The target is a Streptomyces protein containing a ricin B lectin domain. Its site combines a glutamate and a tryptophan, both on strands, with loops that offer small nonpolar side chains and an arginine.

Target sequence: MRMPQRLTVVIGTATALAGSLFVATPASAGTASVASDTYYYKNLASGRCLTEGNSPYNYTVVKRCDSSASQQWFHEYLGGSFTVRNQFSGQCLETSRGHGGQPWGYPCNGGVGEKWIMRNHGNGRVSFESVSYPGQCLEADPLGRAEEVVLWDCSYAANQLWYS

The starting design is an 84-residue helical minibinder: MSREERLREFEARLGRAERRADEILDRKGTLDAADVLEIARAGDFPPDDPTYLSLSRYMSYGPVTRDDFLRLSRYVRRHFRASQ

All structures and binding effects described here are computed predictions, and none has been measured.

At the start, the binder's third helix pairs Arg57 with target Glu148 and Tyr58 with target Glu139. The following loop runs past target Arg145, and the fourth helix meets target Pro142, Trp152 and Ala157. Each trial mutates the best design so far, called the parent.

With histidine 79 to arginine applied, predicted binding is greatly reduced. The histidine, in the fourth helix, rests against target Trp152, whereas the variant has no reliable placement. A long, charged chain may be a poor substitute for the ring in these surroundings.

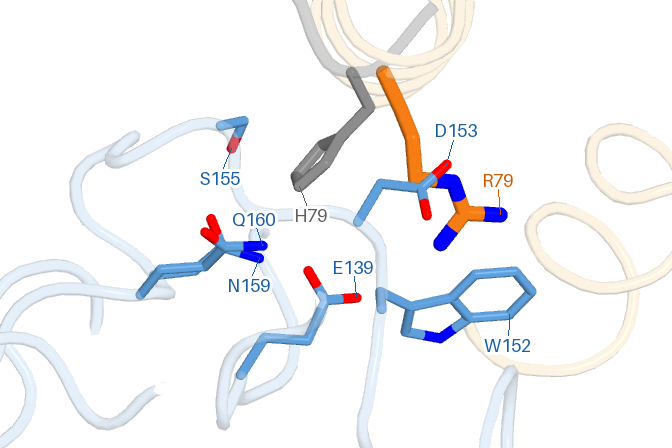
Histidine 79 to arginine, with the old side chain in gray, the new one in orange, and target residues including Glu139 and Trp152 in blue. Dashes in these pictures mark polar contacts in a single prediction; the text follows the consensus of the predictions, so the two can differ.

If the binder takes on histidine 79 to phenylalanine, its engagement will likely be severely impaired. Phenylalanine could in principle lie against target Trp152, yet no clear binding mode emerges. Aromatic character alone is apparently not enough here.

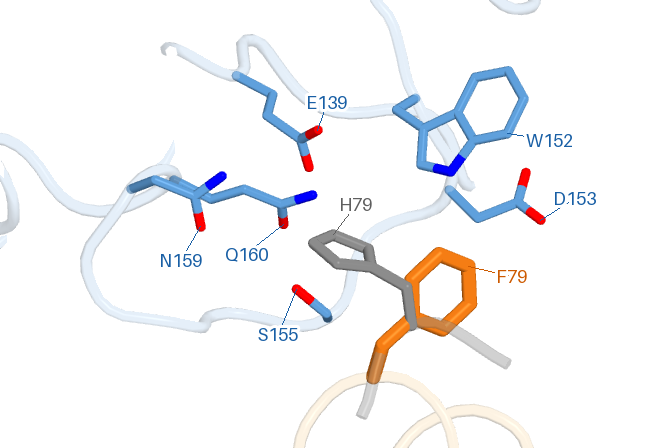
Histidine 79 to phenylalanine, near target Glu139, Trp152 and Ser155.

Together, arginine 57 to lysine, tyrosine 61 to methionine and tyrosine 75 to serine are expected to lower affinity sharply. In the parent, Tyr61 touches target Ala146, and Tyr75 covers target Pro142, Ala157 and Asn159. Serine is probably too small for that patch, but the variant's position is uncertain and the three effects cannot be separated.

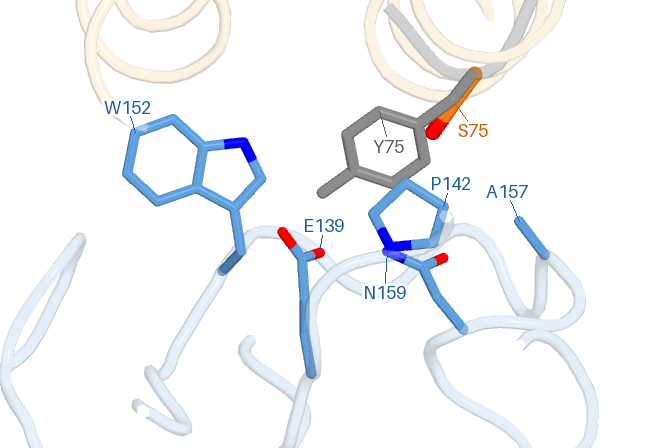
Tyrosine 75 to serine, overlaid on the parent's pose, with target Glu139, Pro142 and Ala157.

As far as predicted binding goes, alanine 82 to leucine is detrimental. The alanine, late in the fourth helix, sits against target Ser155. The variant cannot be placed with confidence, perhaps because leucine crowds that loop.

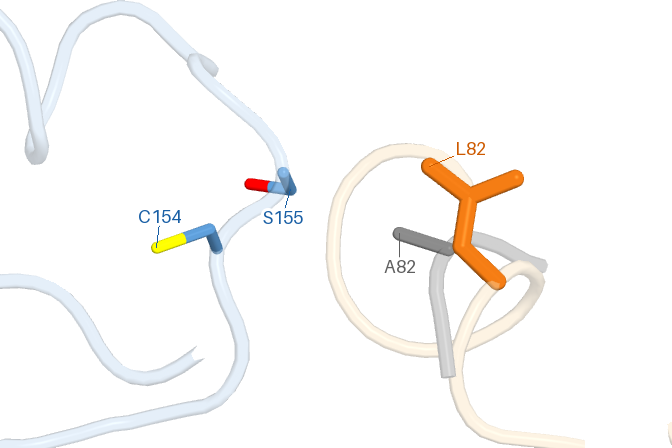
Alanine 82 to leucine, overlaid on the parent's pose, beside target Cys154 and Ser155.

With proline 50 to lysine, arginine 57 to tyrosine and valine 64 to arginine, modelled binding weakens greatly. Binder Pro50 and Val64 only graze the target, while Arg57 makes a salt bridge to target Glu148 that tyrosine cannot reproduce. That loss is a plausible cause, though there is no dependable complex to confirm it.

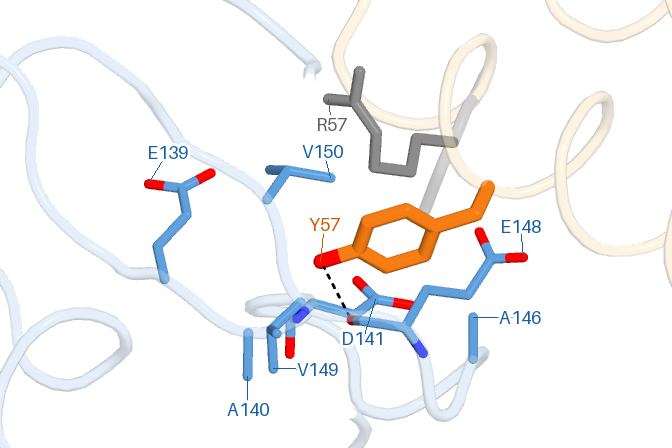
Arginine 57 to tyrosine, near target Glu139, Asp141 and Glu148.

One would expect the proline 63 to alanine variant to bind more weakly than the parent. This loop proline hydrogen-bonds through its backbone to target Arg145. Alanine could do the same, yet its complex is poorly defined, suggesting that the ring's stiffness helps shape the loop.

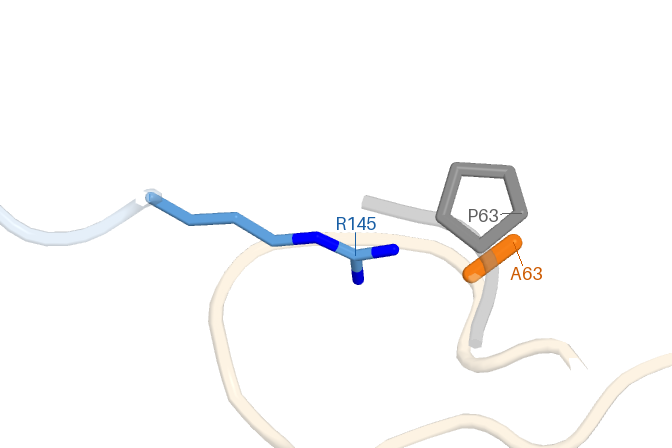
Proline 63 to alanine, beside target Arg145.

With arginine 57 to glutamate, tyrosine 61 to tryptophan and arginine 78 to glutamine applied, computed binding is much reduced. Glutamate would face a like charge in target Glu148, tryptophan adds bulk by target Ala146, and glutamine may lose the arginine's hydrogen bonds to the target backbone at Ser155 and Tyr156. With no trustworthy arrangement to inspect, any of these could be responsible.

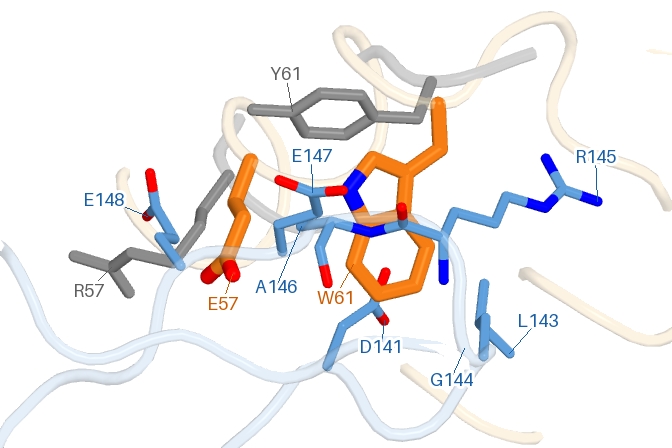
Tyrosine 61 to tryptophan and arginine 57 to glutamate, overlaid on the parent's pose, with target Arg145, Ala146 and Glu148.

If the binder takes on arginine 71 to tyrosine, its engagement is predicted to be badly impaired. From the fourth helix, the arginine hydrogen-bonds to the backbone of target Pro142 and leans on target Leu143. The variant finds no settled position, possibly because a rigid ring fits this loop poorly.

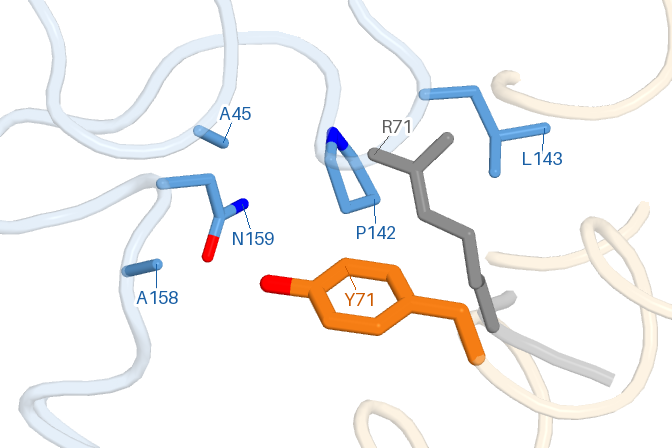
Arginine 71 to tyrosine, near target Ala45, Pro142 and Leu143.

Tyrosine 75 to isoleucine is expected to raise affinity greatly, and the variant becomes the parent. Isoleucine gives up a hydrogen bond to target Glu139 but still fits against target Pro142, Ala157 and Asn159. Binder Arg57 now forms a salt bridge with Glu139 and lies against target Trp152, while binder Tyr58 gains a hydrogen bond to Asn159. Some packing by binder Leu53, Tyr58 and Arg71 is lost. The shorter side chain seems to keep the patch covered while freeing the glutamate for a charged partner.

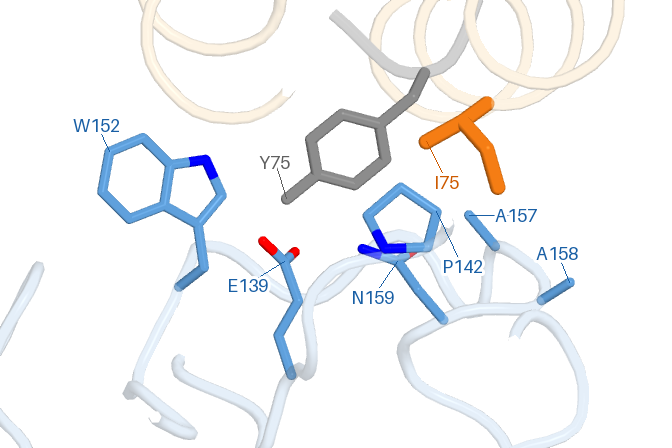
Tyrosine 75 to isoleucine, among target Glu139, Pro142, Ala157 and Asn159.

For predicted binding, the combination of leucine 53 to phenylalanine, glycine 62 to arginine and arginine 71 to leucine is strongly detrimental. Binder Leu53 and Gly62 merely brush target Trp152 and Arg145, respectively, while Arg71 bonds to the target backbone. An arginine at 62 could repel Arg145 or strain the loop, but the variant's geometry is unresolved and the cause remains open.

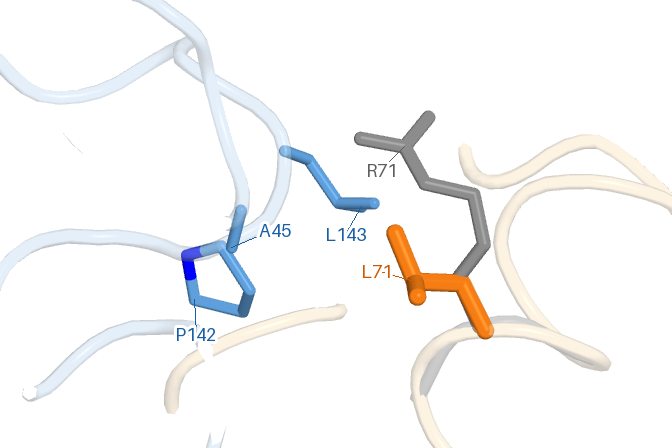
Arginine 71 to leucine, overlaid on the parent's pose, with target Ala45, Pro142 and Leu143.

With tyrosine 58 to phenylalanine, modelled binding weakens sharply. The ring still meets target Pro142, but the hydrogen bonds to target Glu139 and Asn159 disappear with the hydroxyl. In this parent, those polar groups are probably left short of partners.

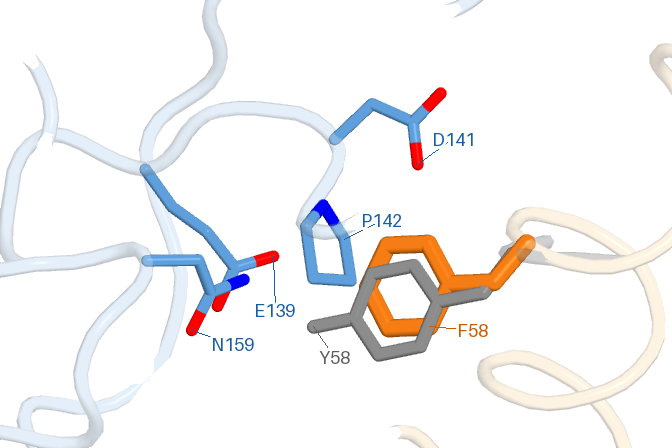
Tyrosine 58 to phenylalanine, near target Glu139, Pro142 and Asn159.

One would expect arginine 71 to leucine, on its own, to make binding tighter, and the mutation is carried forward. Hydrogen bonds to the backbone of target Ala45 and Pro142 give way to nonpolar contact with Pro142. A compact aliphatic group may suit this spot better than arginine or tyrosine. The result also suggests that the earlier loss involved its companions at 53 and 62.

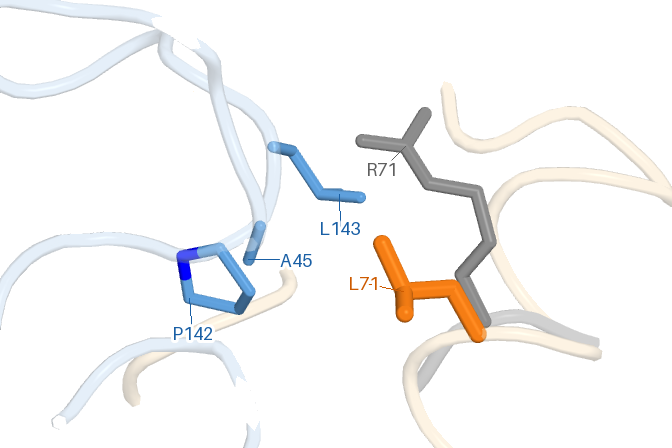
Arginine 71 to leucine, beside target Ala45, Pro142 and Leu143.

With leucine 37 to glutamate, isoleucine 75 to tyrosine and serine 83 to arginine applied, predicted binding falls steeply. Binder positions 37 and 83 make little or no contact. The restored tyrosine reclaims target Glu139, and binder Arg57 loses its salt bridge there. This mirrors the single mutation at 75 and supports the idea that the two compete for the glutamate.

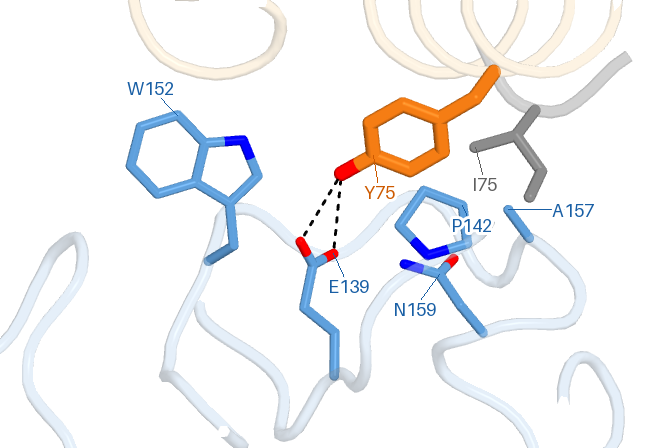
Isoleucine 75 to tyrosine, among target Glu139, Pro142 and Asn159.

If the binder takes on tyrosine 58 to phenylalanine, arginine 78 to valine and histidine 79 to arginine, its engagement is predicted to be enhanced, and all three pass into the parent. Phe58 again lacks the hydroxyl's bonds, but Arg79 forms a salt bridge with target Glu139 in place of the histidine's hydrogen bond to target Ser155. Val78 gives up a bond to the target backbone and stays against target Ala157. Binder Tyr61 loses a hydrogen bond to target Glu148, and Leu71 loosens from target Pro142.

The mutations at 58 and 79 each fare poorly alone in earlier parents. Arg79 may now replace the hydroxyl as a partner for Glu139, a role perhaps blocked while Tyr75 is present, but this trial isolates none of the three.

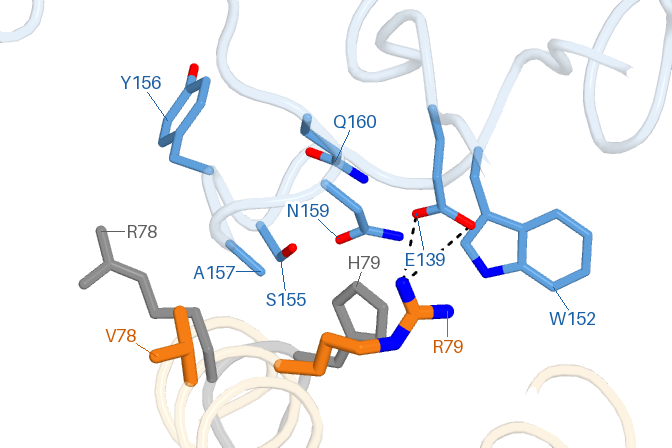
Histidine 79 to arginine and arginine 78 to valine, near target Glu139, Ser155 and Ala157.

Together, tyrosine 61 to aspartate, proline 63 to glutamine and leucine 71 to methionine are expected to lower affinity greatly. The binder's loop loses both its proline and the ring that lies on target Arg145 and Ala146. No convincing complex results, which may reflect a looser loop, although methionine could also contribute.

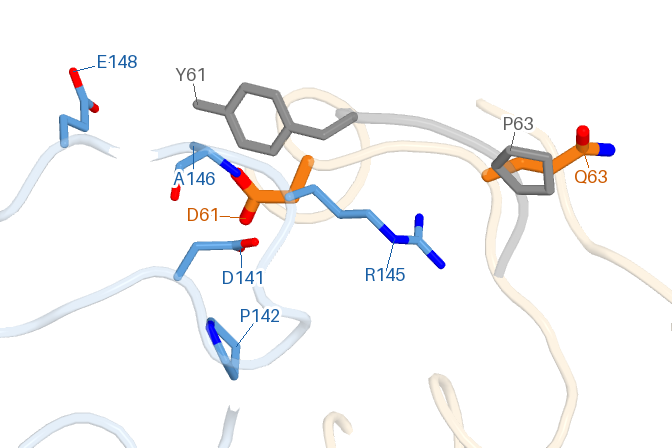
Tyrosine 61 to aspartate and proline 63 to glutamine, overlaid on the parent's pose, with target Arg145, Ala146 and Glu148.

As far as computed binding goes, combining arginine 57 to asparagine, proline 63 to tryptophan and arginine 79 to asparagine is highly detrimental. Short, neutral asparagines cannot keep the salt bridges to target Glu139, and the loop proline goes too. Either loss might explain why the variant has no well-defined place on the target.

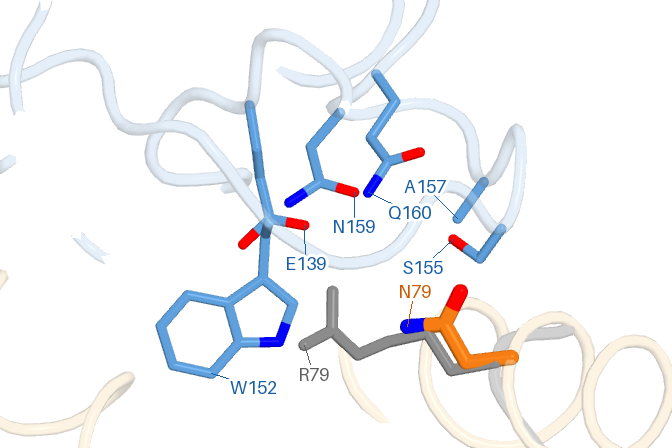
Arginine 79 to asparagine, overlaid on the parent's pose, with target Glu139, Trp152 and Ser155.

With isoleucine 75 to methionine, predicted binding weakens drastically. Isoleucine nestles among target Pro142, Ala157 and Asn159, whereas the variant's orientation is uncertain. Both side chains are nonpolar, so the compact, branched shape probably matters.

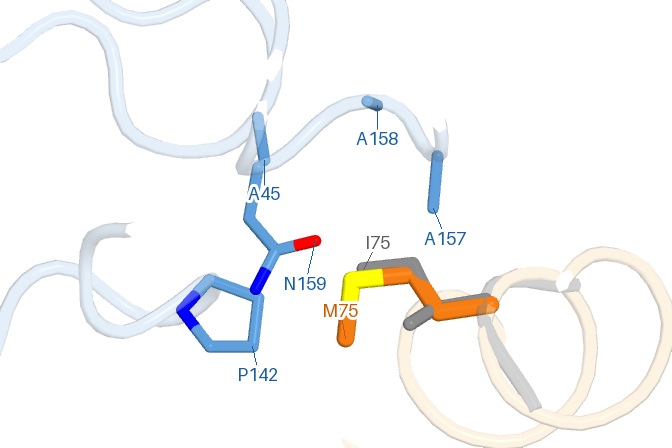
Isoleucine 75 to methionine, overlaid on the parent's pose, with target Pro142, Ala157 and Asn159.

The best design carries Phe58, Leu71, Ile75, Val78 and Arg79. Its interface is modelled with confidence, and it is predicted to bind far better than the start.

Final sequence: MSREERLREFEARLGRAERRADEILDRKGTLDAADVLEIARAGDFPPDDPTYLSLSRFMSYGPVTRDDFLLLSRIVRVRFRASQ

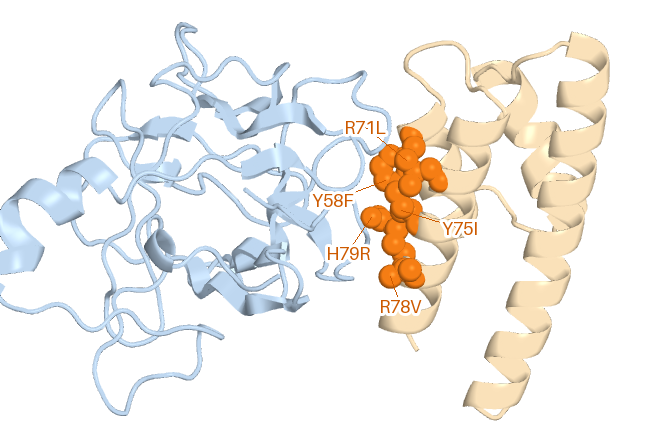
The whole final complex, with the target in pale blue, the binder in pale orange, and side chains that differ from the start as orange spheres.

The predictions favor a binder that offers positive charge to target Glu139 and nonpolar cover to the loops beside it. Binder Arg57 and Arg79 supply the charge while resting on target Trp152 and Ser155, respectively. Binder Phe58, Leu72 and Ile75 gather around target Pro142, with Leu71 at the margin, and Val78 meets target Ala157. Target Arg145 is held by the binder's Tyr61 ring, Pro63 backbone and Asp68 carboxylate.

The same predictions favor keeping position 75 branched and aliphatic, 63 a proline and 82 small. They argue against tyrosine at 71, tyrosine or methionine at 75, and removing a partner of target Glu139 without supplying another.